The target is a toxin from Sphingomonadaceae, or possibly a single domain of that toxin. The binder is a nanobody of 119 residues, numbered sequentially rather than by an antibody scheme.

Target sequence: MTSIAFAPGARNDLIDIWSYTFDHWGVEQADAYTADIHAALHAAADQSPKAQSINMVRAGYWRIRTGSHICYFTRADKDIIVMRILHERMDAASIL

Starting nanobody: QVQLVESGGGLVQPGGSLRLSCAASGSKSSFFVMGWYRQAPGEQRESVASMIVEIIIEYADSVKGRFTISRDNAKNTVALQMNSLKPEDTAVYYCHAESVRRGKREDYWGQGTQVTVSS

The site is mostly helical. It takes in the target's stretch from Arg11 to Asp23, along with Val27, Thr34, His38 and a strand residue, Phe6. Every binding outcome below is judged from a predicted structure, so both are computed rather than measured. Each variant is built on and compared with the incumbent, the best design so far, and its substitutions carry forward only if it takes over that role.

## Variant 1: position 31

The first substitution is phenylalanine 31 to leucine, in the nanobody's CDR1, where the ring only grazes target Trp18. The change is predicted to be neutral, and the starting design remains the incumbent. Leu31 finds no lasting contact, although the binder's Arg102 gains a backbone hydrogen bond to target Asp23. The ring probably contributes little.

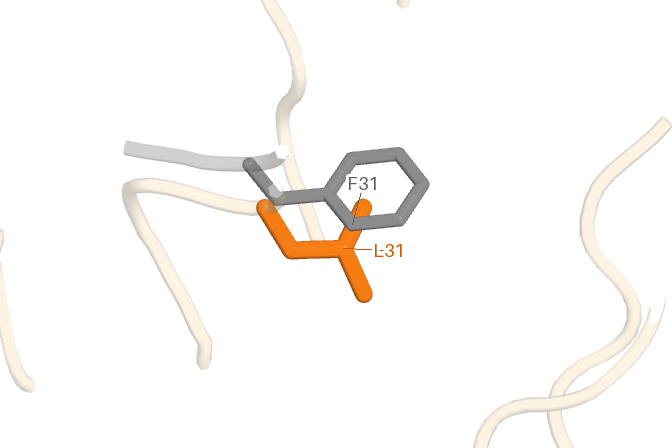
Phenylalanine 31 to leucine, with the old side chain gray and the new one orange; target residues, blue in these close-ups, are too distant to appear here. Each close-up shows one of several predicted models, with close polar atoms joined by dashes; some don't hold up in repeat predictions, and the text doesn't count them.

## Variant 2: position 30

Next door, Ser30 rests against target Phe22 and Val27, and this variant takes serine 30 to tyrosine. The modelled interface is essentially unchanged. Tyr30 meets the same two residues, suggesting that there is room for a ring but little reward for it.

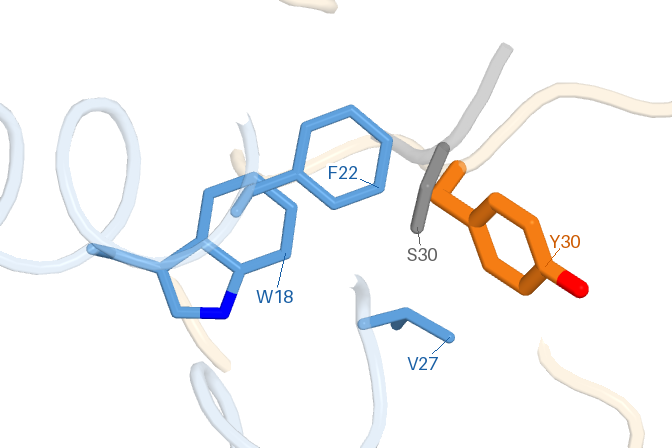
Serine 30 to tyrosine, with target Trp18, Phe22 and Val27.

## Variant 3: positions 32 and 55

Phenylalanine 32 to glutamine is paired with isoleucine 55 to asparagine. Phe32 lies on target Ile15 and Trp18, while Ile55, in CDR2, sits among target Phe6, Leu14, Thr34 and His38. The variant is expected to be a weaker binder, and it cannot be placed reliably on the target. Polar amides are likely poor partners for these largely nonpolar surfaces, but either substitution could be responsible.

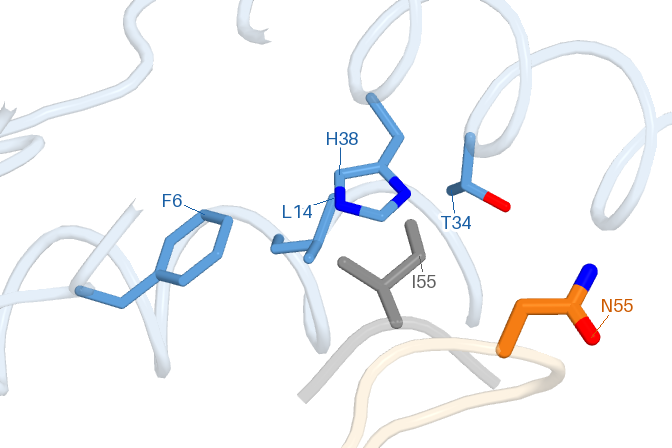
Isoleucine 55 to asparagine, with target Phe6, Leu14, Thr34 and His38.

## Variant 4: position 55

Isoleucine 55 to leucine exchanges one isomer for another against target Phe6, Leu14, Thr34 and His38. The result is a predicted loss, with the binding geometry left uncertain. Size and hydrophobicity are conserved, so shape may be what matters: isoleucine branches at the beta carbon, and leucine one carbon farther out.

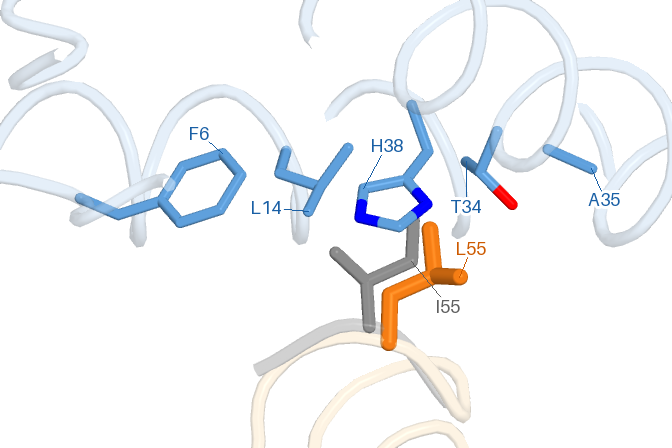
Isoleucine 55 to leucine, with target Phe6, Leu14, Thr34, Ala35 and His38.

## Variant 5: positions 52 and 56

Two CDR2 substitutions come together, isoleucine 52 to glutamine and isoleucine 56 to tyrosine. Ile52 contacts target Arg11 and Ile15, and Ile56 contacts target Phe6, Arg11 and Leu14. The modelled interface deteriorates sharply, and no trustworthy arrangement of the complex emerges. Added polarity at 52, added bulk at 56, or both could disturb the loop's packing.

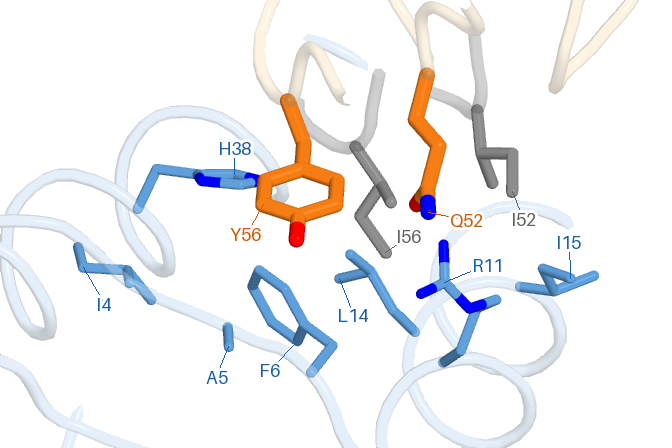
Isoleucine 52 to glutamine and isoleucine 56 to tyrosine, with target residues including Phe6, Arg11, Leu14 and Ile15.

## Variant 6: position 105

In CDR3, arginine 105 to valine replaces a residue that forms a salt bridge with target Asp16. This is predicted to be strongly deleterious, and the nanobody's placement becomes unreliable. Valine has neither the charge nor the reach of arginine, and either lack could explain the result.

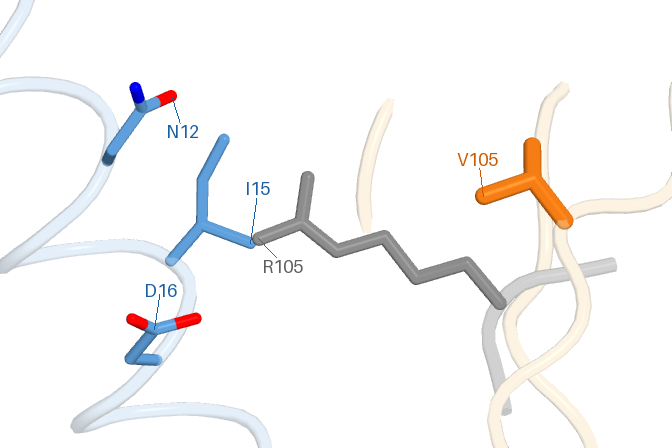
Arginine 105 to valine, with target Asn12, Ile15 and Asp16.

## Variant 7: position 56

Isoleucine 56 to leucine alters the side chain lying against target Phe6, Arg11 and Leu14. A weaker binder is expected. There is no dependable model from which to read new contacts, but sensitivity to so small a change suggests that shape counts here too.

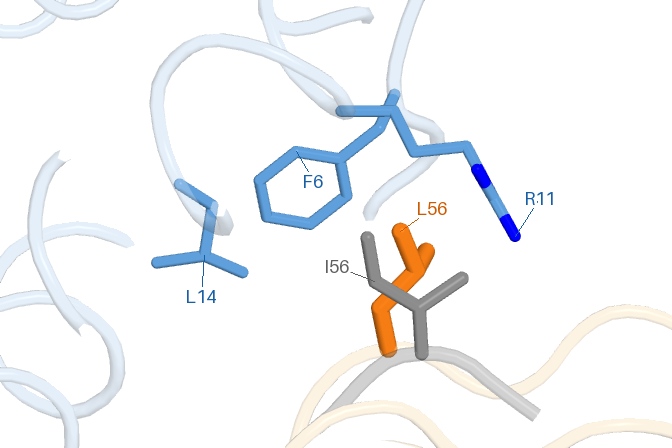
Isoleucine 56 to leucine, with target Phe6, Arg11 and Leu14.

## Variant 8: position 105

Arginine 105 to phenylalanine puts an aromatic ring in place of the partner of target Asp16. The predicted loss is large, and the docking is again uncertain. Since neither a small nor a large hydrophobic residue serves, positive charge near this aspartate probably matters more than bulk.

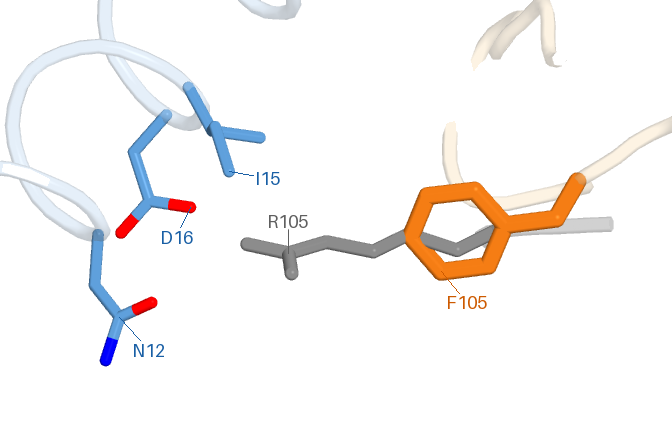
Arginine 105 to phenylalanine, with target Asn12, Ile15 and Asp16.

## Variant 9: position 52

Isoleucine 52 to lysine changes the residue that touches target Arg11 and Ile15. The variant is expected to be a much weaker binder, with no well-defined position on the target. Lysine would bring a positive charge close to Arg11 and offer Ile15 a poorer nonpolar partner, both plausible costs.

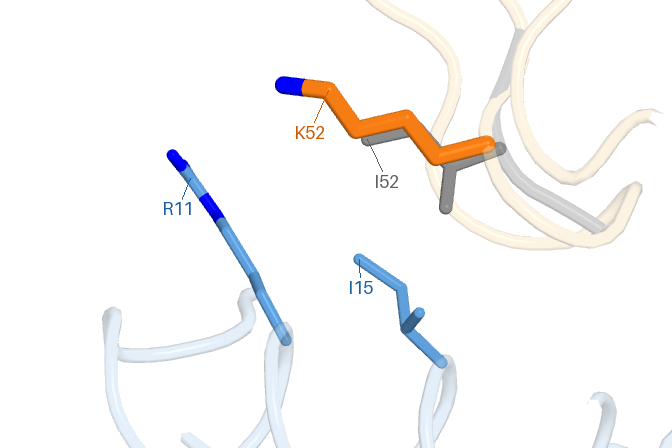
Isoleucine 52 to lysine, with target Arg11 and Ile15.

## Variant 10: position 100

Valine 100 to lysine changes a CDR3 residue that rests on target Ser19. The substitution is predicted to be beneficial, and this variant becomes the incumbent. Lys100 keeps the Ser19 contact and adds a salt bridge to target Asp16, the likely source of the gain. The side chain that suits position 52 so poorly here finds an opposite charge within reach.

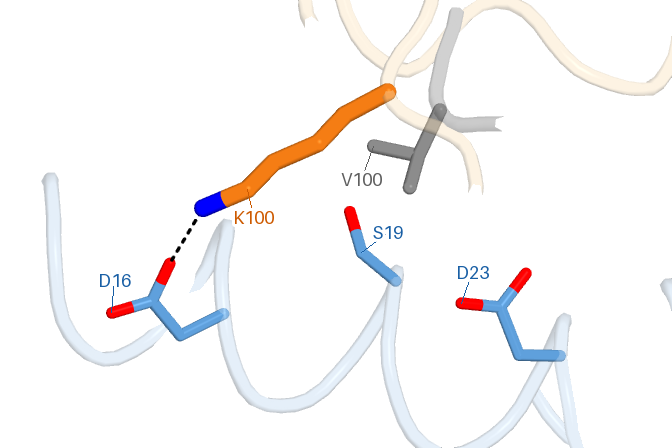
Valine 100 to lysine, with target Asp16, Ser19 and Asp23.

## Variant 11: positions 52 and 58

Isoleucine 52 to proline is combined with glutamate 58 to leucine. Ile52 lies against target Arg11 and Ile15, and Glu58 forms a salt bridge with that same arginine. The modelled interface deteriorates badly, leaving no credible docked structure. Proline may distort CDR2, and leucine cannot keep the charge pair, but their effects cannot be separated.

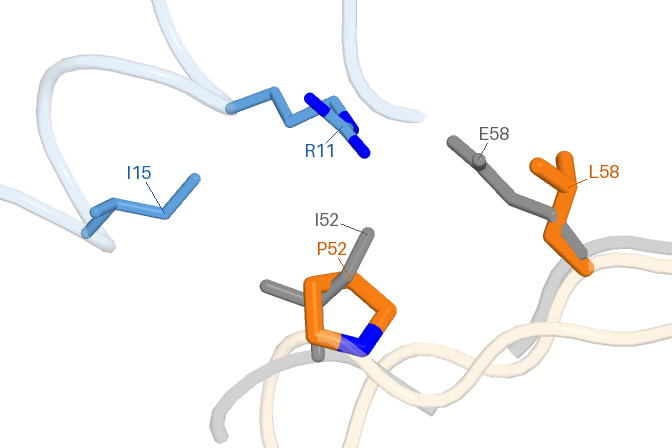
Isoleucine 52 to proline and glutamate 58 to leucine, laid onto the earlier design's pose beside target Arg11 and Ile15.

## Variant 12: positions 31 and 55

This variant carries phenylalanine 31 to threonine and isoleucine 55 to methionine. Phe31 brushes target Trp18, while Ile55 contacts target Phe6, Leu14, Thr34 and His38. The pair is predicted to be deleterious. Thr31 still skims Trp18 and Met55 keeps all of isoleucine's partners, so the contacts do not explain the loss. Methionine's flexibility may carry a cost, though the threonine cannot be ruled out.

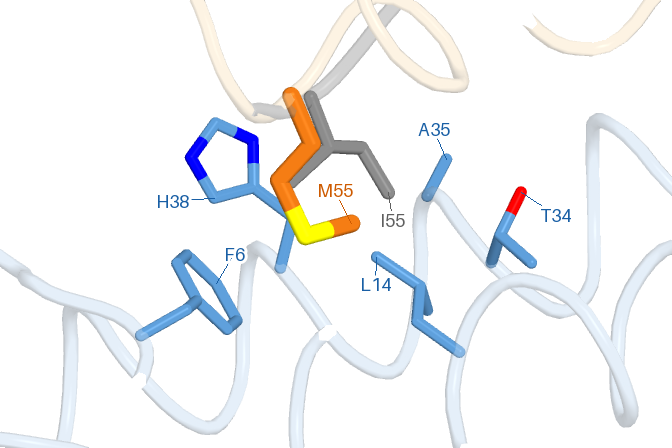
Isoleucine 55 to methionine, with target Phe6, Leu14, Thr34, Ala35 and His38.

## Variant 13: position 102

Arginine 102 to tyrosine alters a CDR3 residue whose backbone hydrogen-bonds to target Asp23. The modelled interface improves, giving a new incumbent with both Lys100 and Tyr102. The tyrosine preserves that bond, adds another to the backbone of Asp23 and packs against the residue, while the binder's Ser29 loses touch with target Val27. The closer engagement of Asp23 probably outweighs that loss. A nearby acid does not always call for a basic side chain.

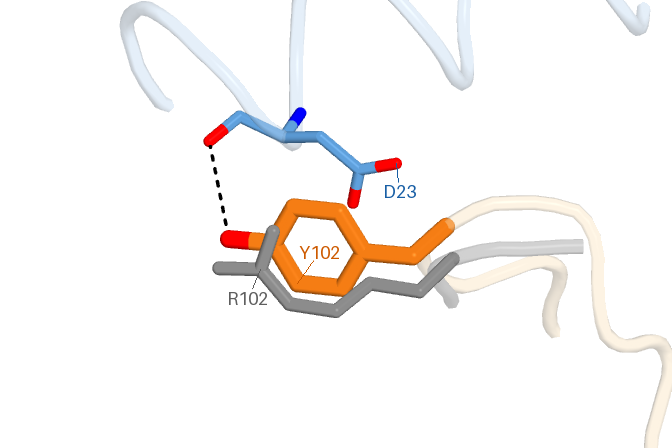
Arginine 102 to tyrosine, with target Asp23.

## Variant 14: positions 52 and 53

Isoleucine 52 to leucine accompanies valine 53 to leucine. Ile52 touches target Arg11 and Ile15, and Val53 touches target Leu14 and Trp18. The variant is expected to be a stronger binder, so both leucines join the incumbent.

Leu52 keeps its partners and adds Leu14, while Leu53 keeps Trp18 and trades Leu14 for Thr34. Elsewhere in the binder, Arg105 now lies against target Ile15, Ile56 leaves target Leu14, and Glu58 loses its salt bridge to target Arg11. The leucines seem to fit this nonpolar face better, although neither can be credited alone.

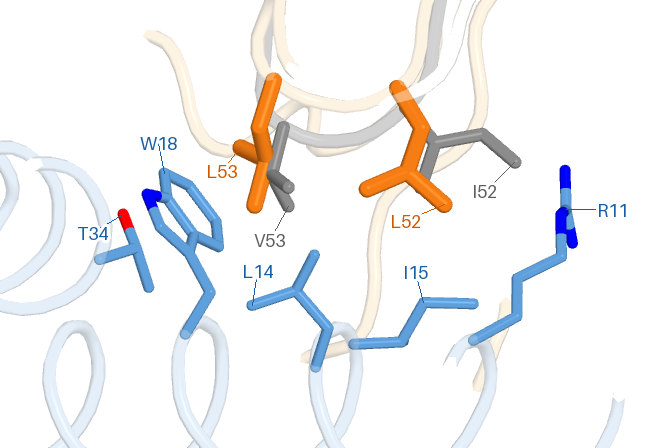
Isoleucine 52 and valine 53 each to leucine, with target Arg11, Leu14, Ile15, Trp18 and Thr34.

## Variant 15: position 53

Leucine 53 to tyrosine enlarges the side chain that contacts target Trp18 and Thr34. A large predicted loss follows. Tyr53 stays on Trp18 but no longer meets Thr34, suggesting that a flat, rigid ring cannot settle where leucine does.

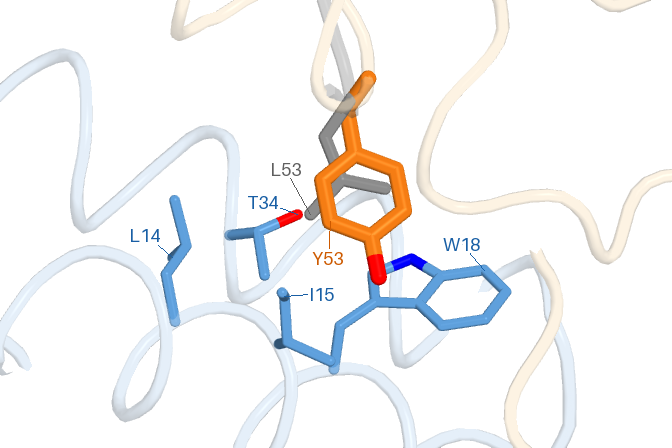
Leucine 53 to tyrosine, with target Leu14, Ile15, Trp18 and Thr34.

## Variant 16: positions 52 and 56

Here the substitutions are leucine 52 to valine and isoleucine 56 to leucine. Leu52 covers target Arg11, Leu14 and Ile15, and Ile56 lies on target Phe6 and Arg11. Together they are predicted to be strongly deleterious.

Val52 hardly reaches its partners, whereas Leu56 keeps those of isoleucine. The binder's Glu58 regains its salt bridge to target Arg11, and Arg105 comes off target Ile15. Valine looks too short, but Leu56 was unfavorable alone in variant 7, so both may contribute.

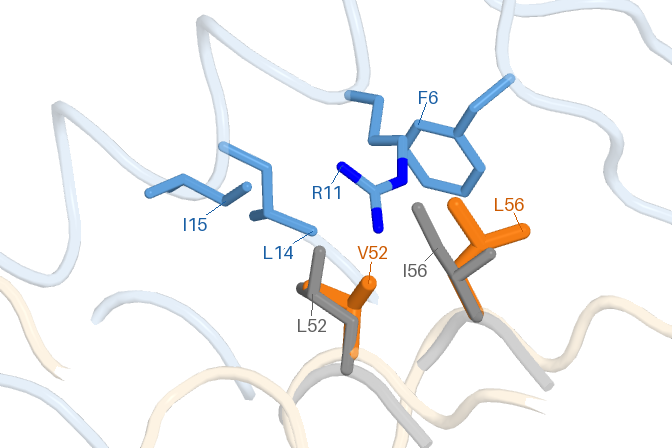
Leucine 52 to valine and isoleucine 56 to leucine, with target Phe6, Arg11, Leu14 and Ile15.

## Variant 17: positions 54 and 56

Glutamate 54 to tyrosine comes with isoleucine 56 to tyrosine. Glu54 is only in light contact with target His38, and Ile56 rests on target Phe6 and Arg11. The modelled interface deteriorates.

Tyr54 makes no persistent contact. Tyr56 leaves Arg11 and lies against target Phe6, Leu14 and His38, hydrogen-bonding to the histidine, and the binder's Lys100 gains a backbone hydrogen bond to target Ser19. However, Leu52 loses target Arg11 and Leu14, and Ile55 loses target Phe6. The new contacts may come at the expense of their neighbors' packing, though neither tyrosine is tested alone.

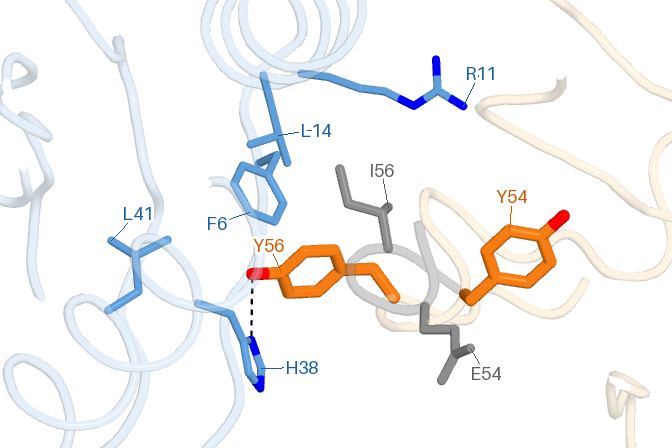
Glutamate 54 and isoleucine 56 each to tyrosine, with target Phe6, Arg11, Leu14, His38 and Leu41.

## Variant 18: positions 31 and 32

In CDR1, phenylalanine 31 to tyrosine is paired with phenylalanine 32 to arginine. The first ring grazes target Trp18, and the second lies on target Ile15 and Trp18. A far weaker binder is expected.

Tyr31 has no stable partner, while Arg32 keeps both contacts and hydrogen-bonds to target Ser19. Meanwhile the binder's Ser30, Leu52 and Lys100 lose their packing against target Phe22, Leu14 and Ser19, respectively. A charge on this nonpolar patch is the likelier cause, but it is not isolated.

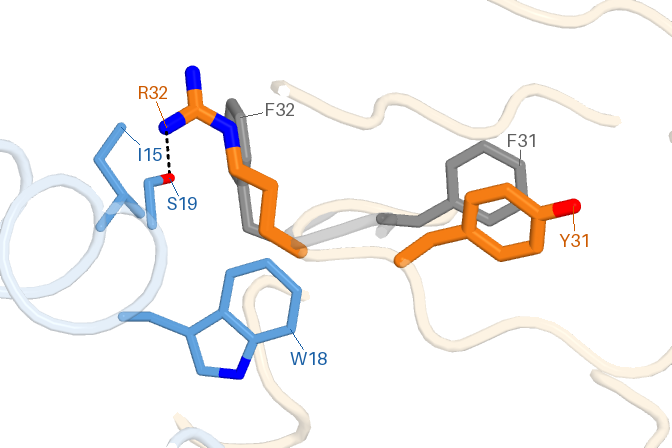
Phenylalanine 31 to tyrosine and phenylalanine 32 to arginine, with target Ile15, Trp18 and Ser19.

## Variant 19: position 55

Isoleucine 55 to phenylalanine places a ring among target Phe6, Leu14, Thr34 and His38. The outcome is a predicted loss. Phe55 misses Thr34, and the neighboring Ile56 loses target Arg11. The binder's Ser30 picks up target Trp18 and Lys100 gains a backbone hydrogen bond to target Ser19, apparently without compensating. As with leucine, hydrophobicity seems insufficient without isoleucine's shape.

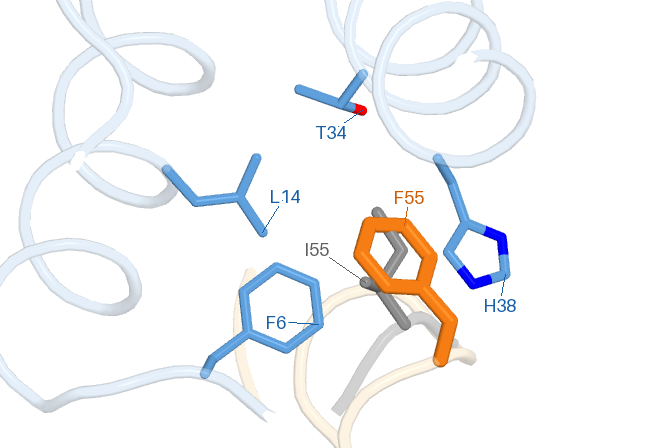
Isoleucine 55 to phenylalanine, with target Phe6, Leu14, Thr34 and His38.

## The resulting design

The best design overall is variant 14, which combines isoleucine 52 to leucine, valine 53 to leucine, valine 100 to lysine and arginine 102 to tyrosine. It is expected to be a much stronger binder than the starting nanobody, and its interface is modelled with confidence.

Final nanobody: QVQLVESGGGLVQPGGSLRLSCAASGSKSSFFVMGWYRQAPGEQRESVASMLLEIIIEYADSVKGRFTISRDNAKNTVALQMNSLKPEDTAVYYCHAESKRYGKREDYWGQGTQVTVSS

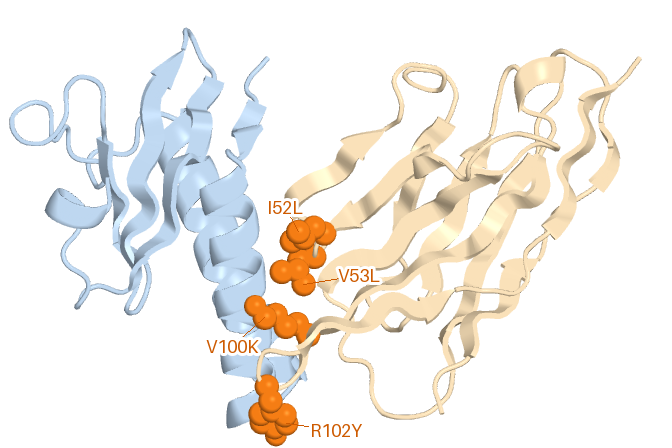
The final complex, with the target pale blue, the binder pale orange and the side chains that differ from the start as orange spheres.

## What this target wants from a binder

The predictions favor closely fitted aliphatic side chains in CDR2, against the target face formed by Phe6, Arg11, Leu14, Ile15, Trp18, Thr34 and His38. That means leucines at binder positions 52 and 53, taken as a pair, and isoleucines at 55 and 56. In CDR1, they favor keeping Phe32 on target Ile15 and Trp18, although it is only ever replaced alongside another residue. Position 30 accepts tyrosine and position 31 accepts leucine, with no predicted gain.

Along the target's acidic stretch, the predictions favor charge and hydrogen bonding from CDR3. Lys100 pairs with target Asp16, and Tyr102 engages target Asp23. The binder's Arg101, never varied, also forms a salt bridge with Asp23 and lies against target Phe22. Arg105 is worth keeping, even though its contact in the final model is with target Ile15 rather than Asp16.

The predictions argue against polar or charged replacements on the nonpolar face, aromatic rings at 53, 55 or 56, and valine or phenylalanine at 105. Even swapping isoleucine for leucine at 55 or 56 is predicted to be deleterious, and an extra hydrogen bond is not favored when it comes with poorer packing elsewhere.